Client: The target is a Panacea domain-containing protein from Gammaproteobacteria, possibly just one domain of it. Its sequence is: MFKPNKTKQMIGYFIEKSDGEINYTKLLKLLYISDRISLDKRGFPMTYDSYFSMKNGPVLSNTYNQIKDTKTNGSGSCEWRSNLHRSEKNQYYVTWTGDYEYELLSKADLNIMKDVWEEFGKYDVWKLIEHVHTFQEWEHPGTSSRPIPYQKLLTTLGYDEDEAQEIAEEISNEKSIKEFLKNL

My starting minibinder, 72 residues long, is: MDEKVKKLLEEVKEKLDKKDWSGLSEEEKEILNAIYYILMEMPSKEQKKFFEENPKEAIKFLEKVLKVLKKQ

The two are predicted to dock like this:
Amino acid sequence: MFKPNKTKQMIGYFIEKSDGEINYTKLLKLLYISDRISLDKRGFPMTYDSYFSMKNGPVLSNTYNQIKDTKTNGSGSCEWRSNLHRSEKNQYYVTWTGDYEYELLSKADLNIMKDVWEEFGKYDVWKLIEHVHTFQEWEHPGTSSRPIPYQKLLTTLGYDEDEAQEIAEEISNEKSIKEFLKNL
Amino acid sequence: MDEKVKKLLEEVKEKLDKKDWSGLSEEEKEILNAIYYILMEMPSKEQKKFFEENPKEAIKFLEKVLKVLKKQ
């Protein structure tokens, strides 16, 4: 199940590293790469978002929808609108107000994001888009987005098919178990 | 790709990402939105056609974009 509060803190981490503002397409790719590394190294993601192939590479679906809802004056429907804003200086950027909080991020989470920033933080948005187009799970979407299931991403990362399916089901079962318990 | 188109496009990409739009006219913002559309949204086949099949027109457009990017 998508973890919006944890994802908000990951966003805050990258915005702080970028001195309070960042191109939001670059931000989405850094988040995707972080989840991709987490799946590769640990067998579970950080955001638990849904992934889609879009023209500019893989996208975190729920996160992207939240970012599209940002406004300069904080009046939008973005769940994170108390801290995350669309830049007044450049509509392709987001900015942050208030404190940066990281208590939902484990030490392992922070180490992954630190490594991602050290390697890719210096990339401009164009170079980063070029990089994520090399990921084998990405498919050219044609006229619409295409889903990237967790099983497909995991097999791309080197998990065998049975192992990838079990991990993908564990990721999905966390959501299903929460929905079931909610209805008891 | 034409070498001048390639050079201008690289400079546009370098300057576009961090450009502060807060002093630009609406016409100037439309020019920057146009280059963003071409780079981020235009289908790859049409984008390639734009830059490769009409290099004189691509140069003219990219120089117009750079003029906006170099303001301030």

Where does it sit?

Consultant: On a site that includes the target's helical Thr25, Val125, Trp126 and Ile129, strand residues Asn23 and Tyr93, and loops carrying Lys55, Asn56 and Lys89 through Tyr92. All structures and binding outcomes here are predicted from modeled complexes, not measured.

Client: If the binder carries K13R/Y36L, does predicted binding get stronger?

Consultant: No, it is predicted to weaken sharply. Binder Lys13 lies against target Trp126 and makes a backbone hydrogen bond with it, while binder Tyr36 touches target Tyr92 and Trp126. The variant has no reliable placement. Losing an aromatic ring may hurt, but neither change is isolated.

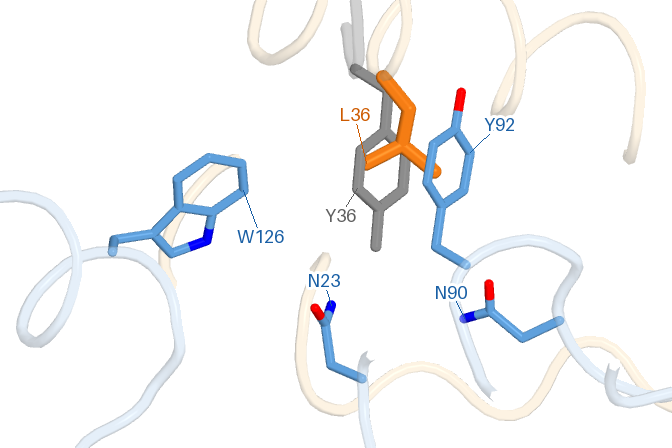
Y36L near target Asn23, Asn90, Tyr92 and Trp126, with the old side chain gray, the new one orange and target residues blue. These views use one predicted model apiece and draw its polar contacts as dashes; the discussion ignores those that don't recur across predictions.

Client: Does K13V/K18P/L39K/E41D impair binding?

Consultant: Yes, severely, according to the prediction, which settles on no pose. Binder Lys13 and Leu39 ordinarily rest on target Trp126, whereas Lys18 and Glu41 only graze the target. Shortening one ring contact and charging another could be costly, as could proline's backbone constraint.

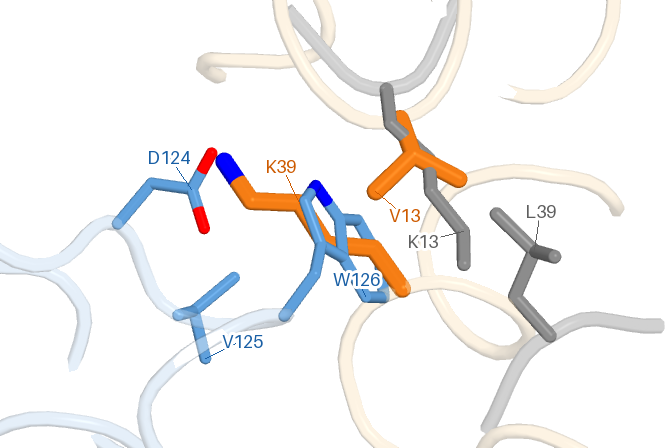
L39K and K13V overlaid on the baseline pose, near target Asp124, Val125 and Trp126.

Client: Is N33H/Y37D expected to gain or lose affinity?

Consultant: It is expected to gain, and it becomes the baseline. Binder Asn33 hydrogen-bonds to target Gln91 and Tyr92; histidine keeps the Tyr92 bond and lays its ring against both. Binder position 37 goes from no lasting contact to brushing Tyr92. Binder Tyr36 gains a hydrogen bond to target Asn23, although backbone bonds from Leu39 to target Lys55 and Met40 to target Asn56 disappear. Either change could be responsible.

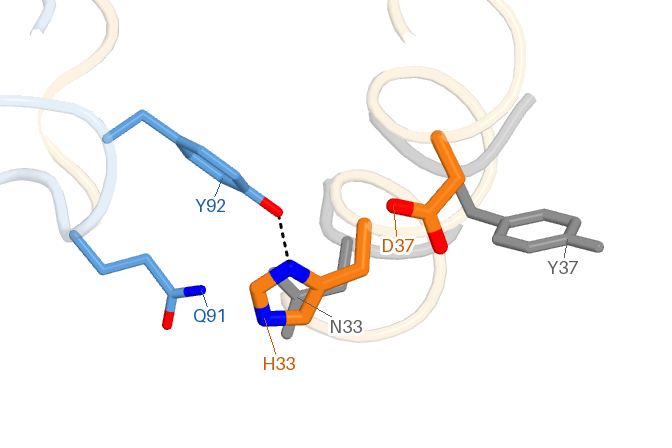
N33H and Y37D beside target Gln91 and Tyr92.

Client: Suppose the baseline acquires L16F/D17E/W21F/M40F. Which way does predicted binding move?

Consultant: Far downward, most likely, with no dependable pose. In the baseline, binder Leu16 and Met40 touch target Trp126, Asp17 hydrogen-bonds to target Asn23 and Tyr93, and Trp21 sits against target Asn90 and Tyr92. Reshaping them together may spoil the fit without each change being harmful.

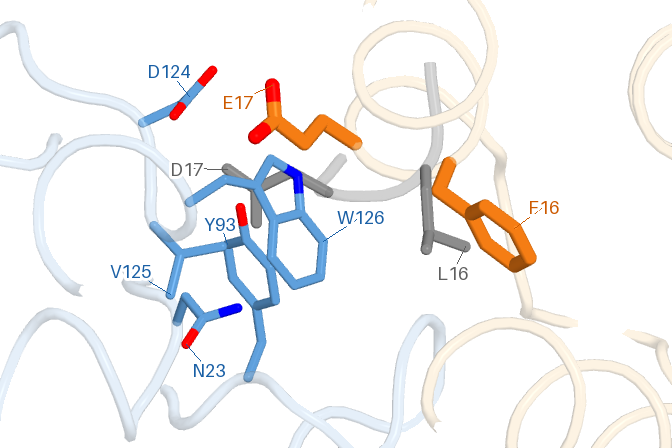
D17E and L16F overlaid on the baseline pose, near target Asn23, Tyr93 and Asp124 through Trp126.

Client: Would L16M/M40F/S44E/Q47E be expected to strengthen binding?

Consultant: Yes, it is predicted to, and all four carry forward. Binder Met16 keeps the contact with target Trp126. Phe40 retains target Thr25 and Trp126 but gives up Asn56 and Ile129. On the binder's third helix, previously almost uninvolved, Glu44 leans on target Lys55 and hydrogen-bonds to His140, while Glu47 forms a salt bridge with Lys55.

Binder Ile38 and Leu39 also gain backbone bonds to that lysine's loop, though Tyr36 loses target Asn23 and Trp126. Placing acids around a positive charge plausibly helps, but the credit belongs to the set.

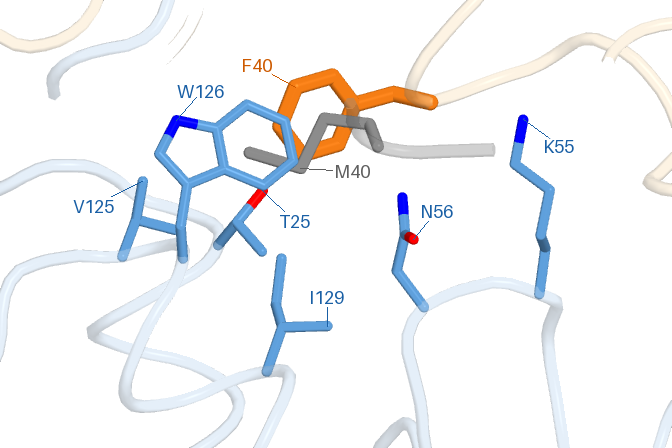
M40F among target Thr25, Lys55, Asn56, Val125, Trp126 and Ile129.

Client: Does S22E/H33N harm binding?

Consultant: No, predicted binding is about the same, and the baseline stays. Binder position 22 only skims target Lys89 either way. Asn33 hydrogen-bonds to target Gln91, replacing histidine's packing and Tyr92 bond, and binder Asp17 gains contacts with target Tyr93 and Val125. Histidine therefore seems not to be essential.

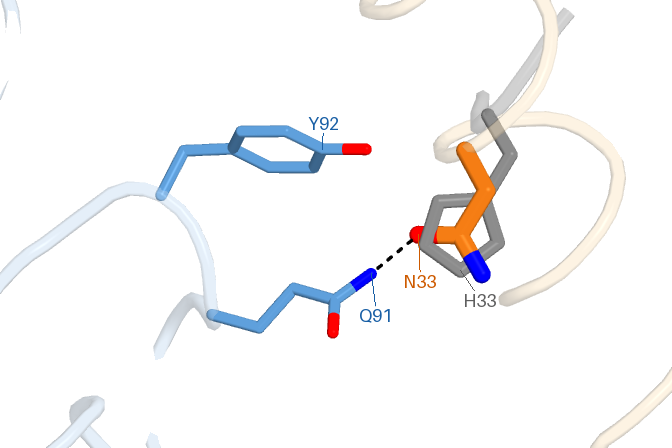
H33N beside target Gln91 and Tyr92.

Client: Should M16S/D17E/Y36R/L39Q gain or lose predicted affinity?

Consultant: It is expected to lose a great deal. Binder Ser16 no longer reaches target Trp126, Glu17 loses the hydrogen bonds to target Asn23 and Tyr93, and Lys13 loses its bond to Trp126. Binder Arg36 and Gln39 preserve their predecessors' contacts. That points toward positions 16 and 17, where serine may be too small and glutamate too long.

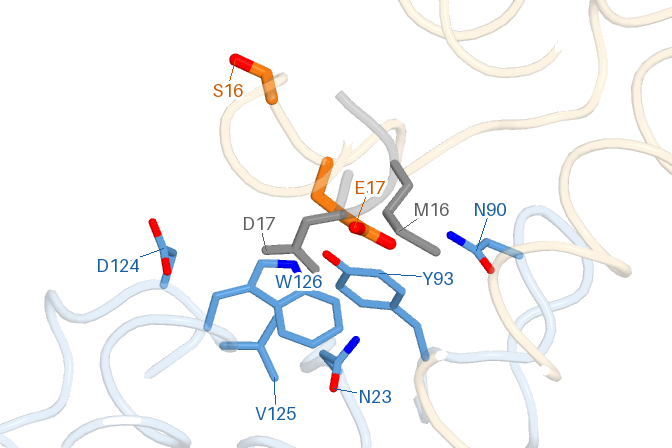
D17E and M16S near target Asn23, Asn90, Tyr93 and Asp124 through Trp126.

Client: Where would K19E/Y36W/L39P/P43L take modeled binding?

Consultant: Steeply downward, most likely; no convincing complex emerges. The baseline has backbone bonds from binder Lys19 to target Asn90 and from Leu39 to target Lys55 and Asn56. Binder Tyr36 touches target Tyr92, and Pro43 is peripheral. Proline could distort the second helix at position 39, though the other changes may contribute.

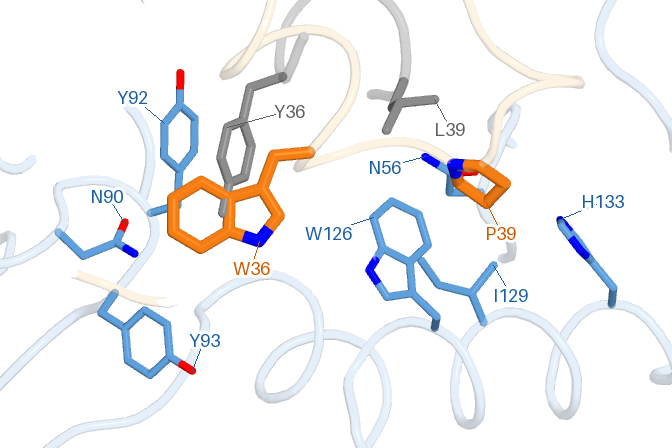
Y36W and L39P overlaid on the baseline pose, with nearby target residues including Asn56, Tyr92 and Trp126.

Client: With K13M/K19H, is the binder expected to hold more tightly?

Consultant: No, it is predicted to hold much more weakly. Yet binder Met13 keeps both the packing and the backbone bond with target Trp126, His19 keeps the bond to target Asn90, and His33 adds one to target Gln91. The contacts don't explain this loss.

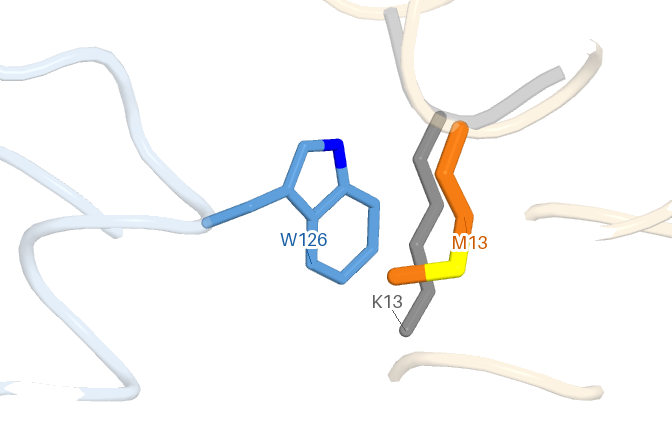
K13M beside target Trp126.

Client: Does K13S alone impair binding?

Consultant: Yes, the predicted loss is large, so position 13 matters by itself. Binder Ser13 still shows the same kinds of contact with target Trp126. Perhaps lysine's long chain and terminal charge together suit that ring, which would fit the poor showing of variants containing arginine, valine or methionine here.

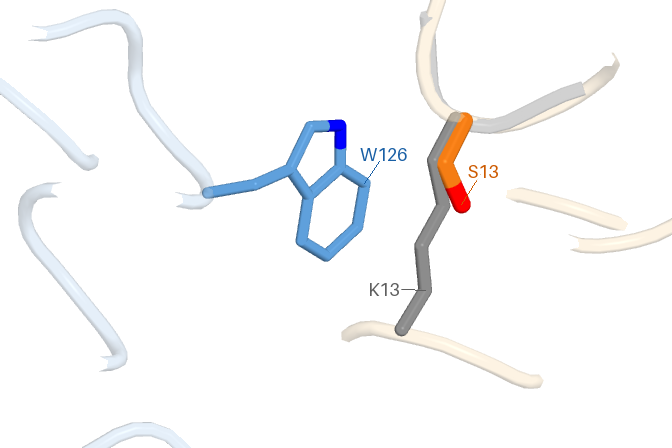
K13S beside target Trp126.

Client: Is K19I/S22F/L39Y/F40N predicted to gain or lose affinity?

Consultant: It is predicted to lose heavily, leaving no trustworthy pose. Binder Lys19 and Ser22 border the target's Lys89–Asn90 loop, while Leu39 and Phe40 both cover target Trp126. Tyrosine may crowd the ring and asparagine offers it less nonpolar surface, but the effects can't be separated.

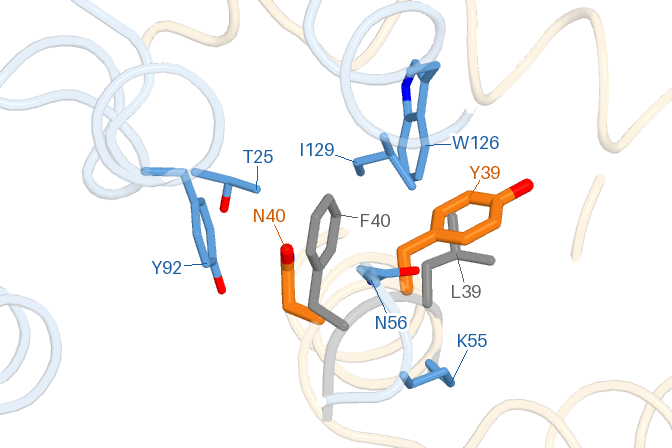
F40N and L39Y overlaid on the baseline pose, near target Thr25, Lys55, Asn56, Tyr92, Trp126 and Ile129.

Client: If the baseline takes on H33M, which way does computed binding go?

Consultant: Downward, most likely. Binder Met33 still lies against target Gln91 and Tyr92 but loses the hydrogen bond. Binder Asp20 also leaves target Lys89, while Glu47 adds packing on target Lys55. Since histidine and asparagine both hydrogen-bond here, I infer that packing alone is insufficient.

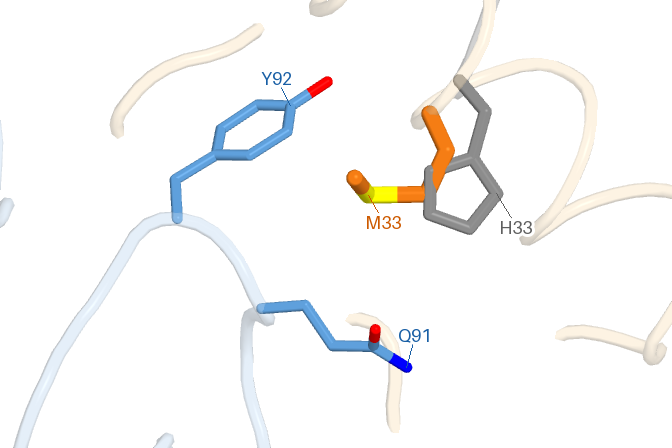
H33M beside target Gln91 and Tyr92.

Client: Would D17Q/L39I make predicted binding stronger?

Consultant: No, much weaker in the prediction. Binder Ile39 reproduces leucine's contacts, but Gln17 loses the hydrogen bonds to target Asn23 and Tyr93, making only glancing contact nearby. Glutamate loses them too, despite keeping the charge, so aspartate's short reach seems important. Isoleucine may still share the blame.

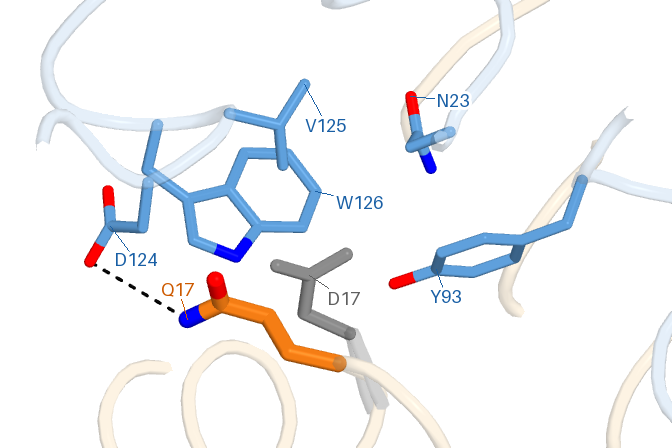
D17Q near target Asn23, Tyr93 and Asp124 through Trp126.

Client: Does K18R/E44M damage binding?

Consultant: Yes, the computed drop is large, and the pose becomes uncertain. Binder Lys18 only brushes target Asn90 and Tyr93, whereas Glu44 touches target Lys55 and hydrogen-bonds to His140. Removing that acid is a plausible cause, though arginine's effect is not tested separately.

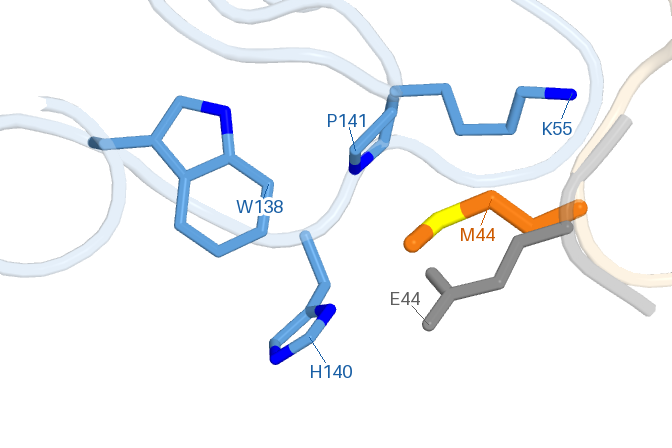
E44M near target Lys55, Trp138, His140 and Pro141.

Client: Is K60E expected to gain or lose affinity?

Consultant: A gain is predicted, and it becomes the baseline. Binder position 60, on the fourth helix, has no persistent target contact as either residue, so direct contacts offer no explanation. The charge reversal might act through long-range electrostatics or the binder's own fold.

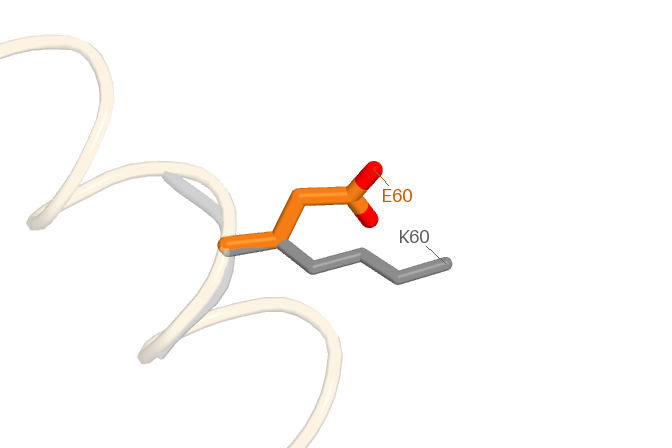
K60E, with no target residue close enough to be drawn.

Client: Which design is best overall?

Consultant: That one, carrying L16M/N33H/Y37D/M40F/S44E/Q47E/K60E. It is predicted to bind far better than the start, with a confidently modeled interface. Its sequence is: MDEKVKKLLEEVKEKMDKKDWSGLSEEEKEILHAIYDILFEMPEKEEKKFFEENPKEAIEFLEKVLKVLKKQ

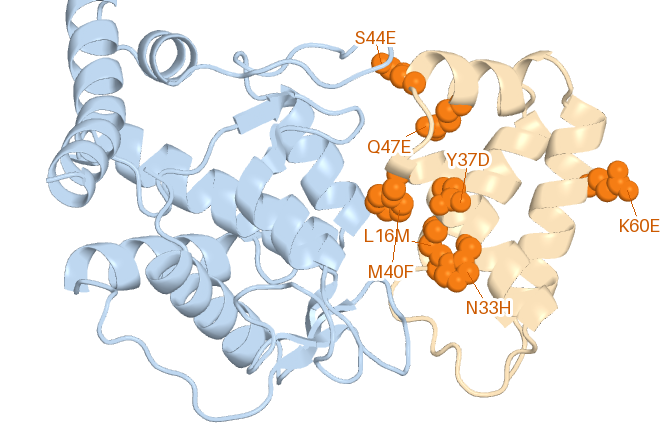
The final complex, with the target pale blue, the binder pale orange and side chains that differ from the start as orange spheres.

Client: So what does this target want from a binder?

Consultant: The predictions favor surrounding target Trp126 with binder Lys13 and nonpolar side chains: Met16, Leu39 and Phe40. They favor a short acid, Asp17, for target Asn23 and Tyr93. Along the target's Lys89–Tyr92 loop, the best design keeps backbone bonds from binder Lys19 and Trp21, aromatic packing from Trp21 and Tyr36, and a hydrogen-bonding residue at 33. Around target Lys55 it combines backbone bonds from the end of the second helix with the acids Glu44 and Glu47. Away from the interface, glutamate is preferred to lysine at binder position 60.

The clearest things to avoid in the binder are serine at 13 and methionine at 33, each unfavorable alone. On evidence from combined changes, the predictions also discourage other replacements of Lys13, lengthening Asp17, putting small polar residues or proline against target Trp126, and removing the acid at 44.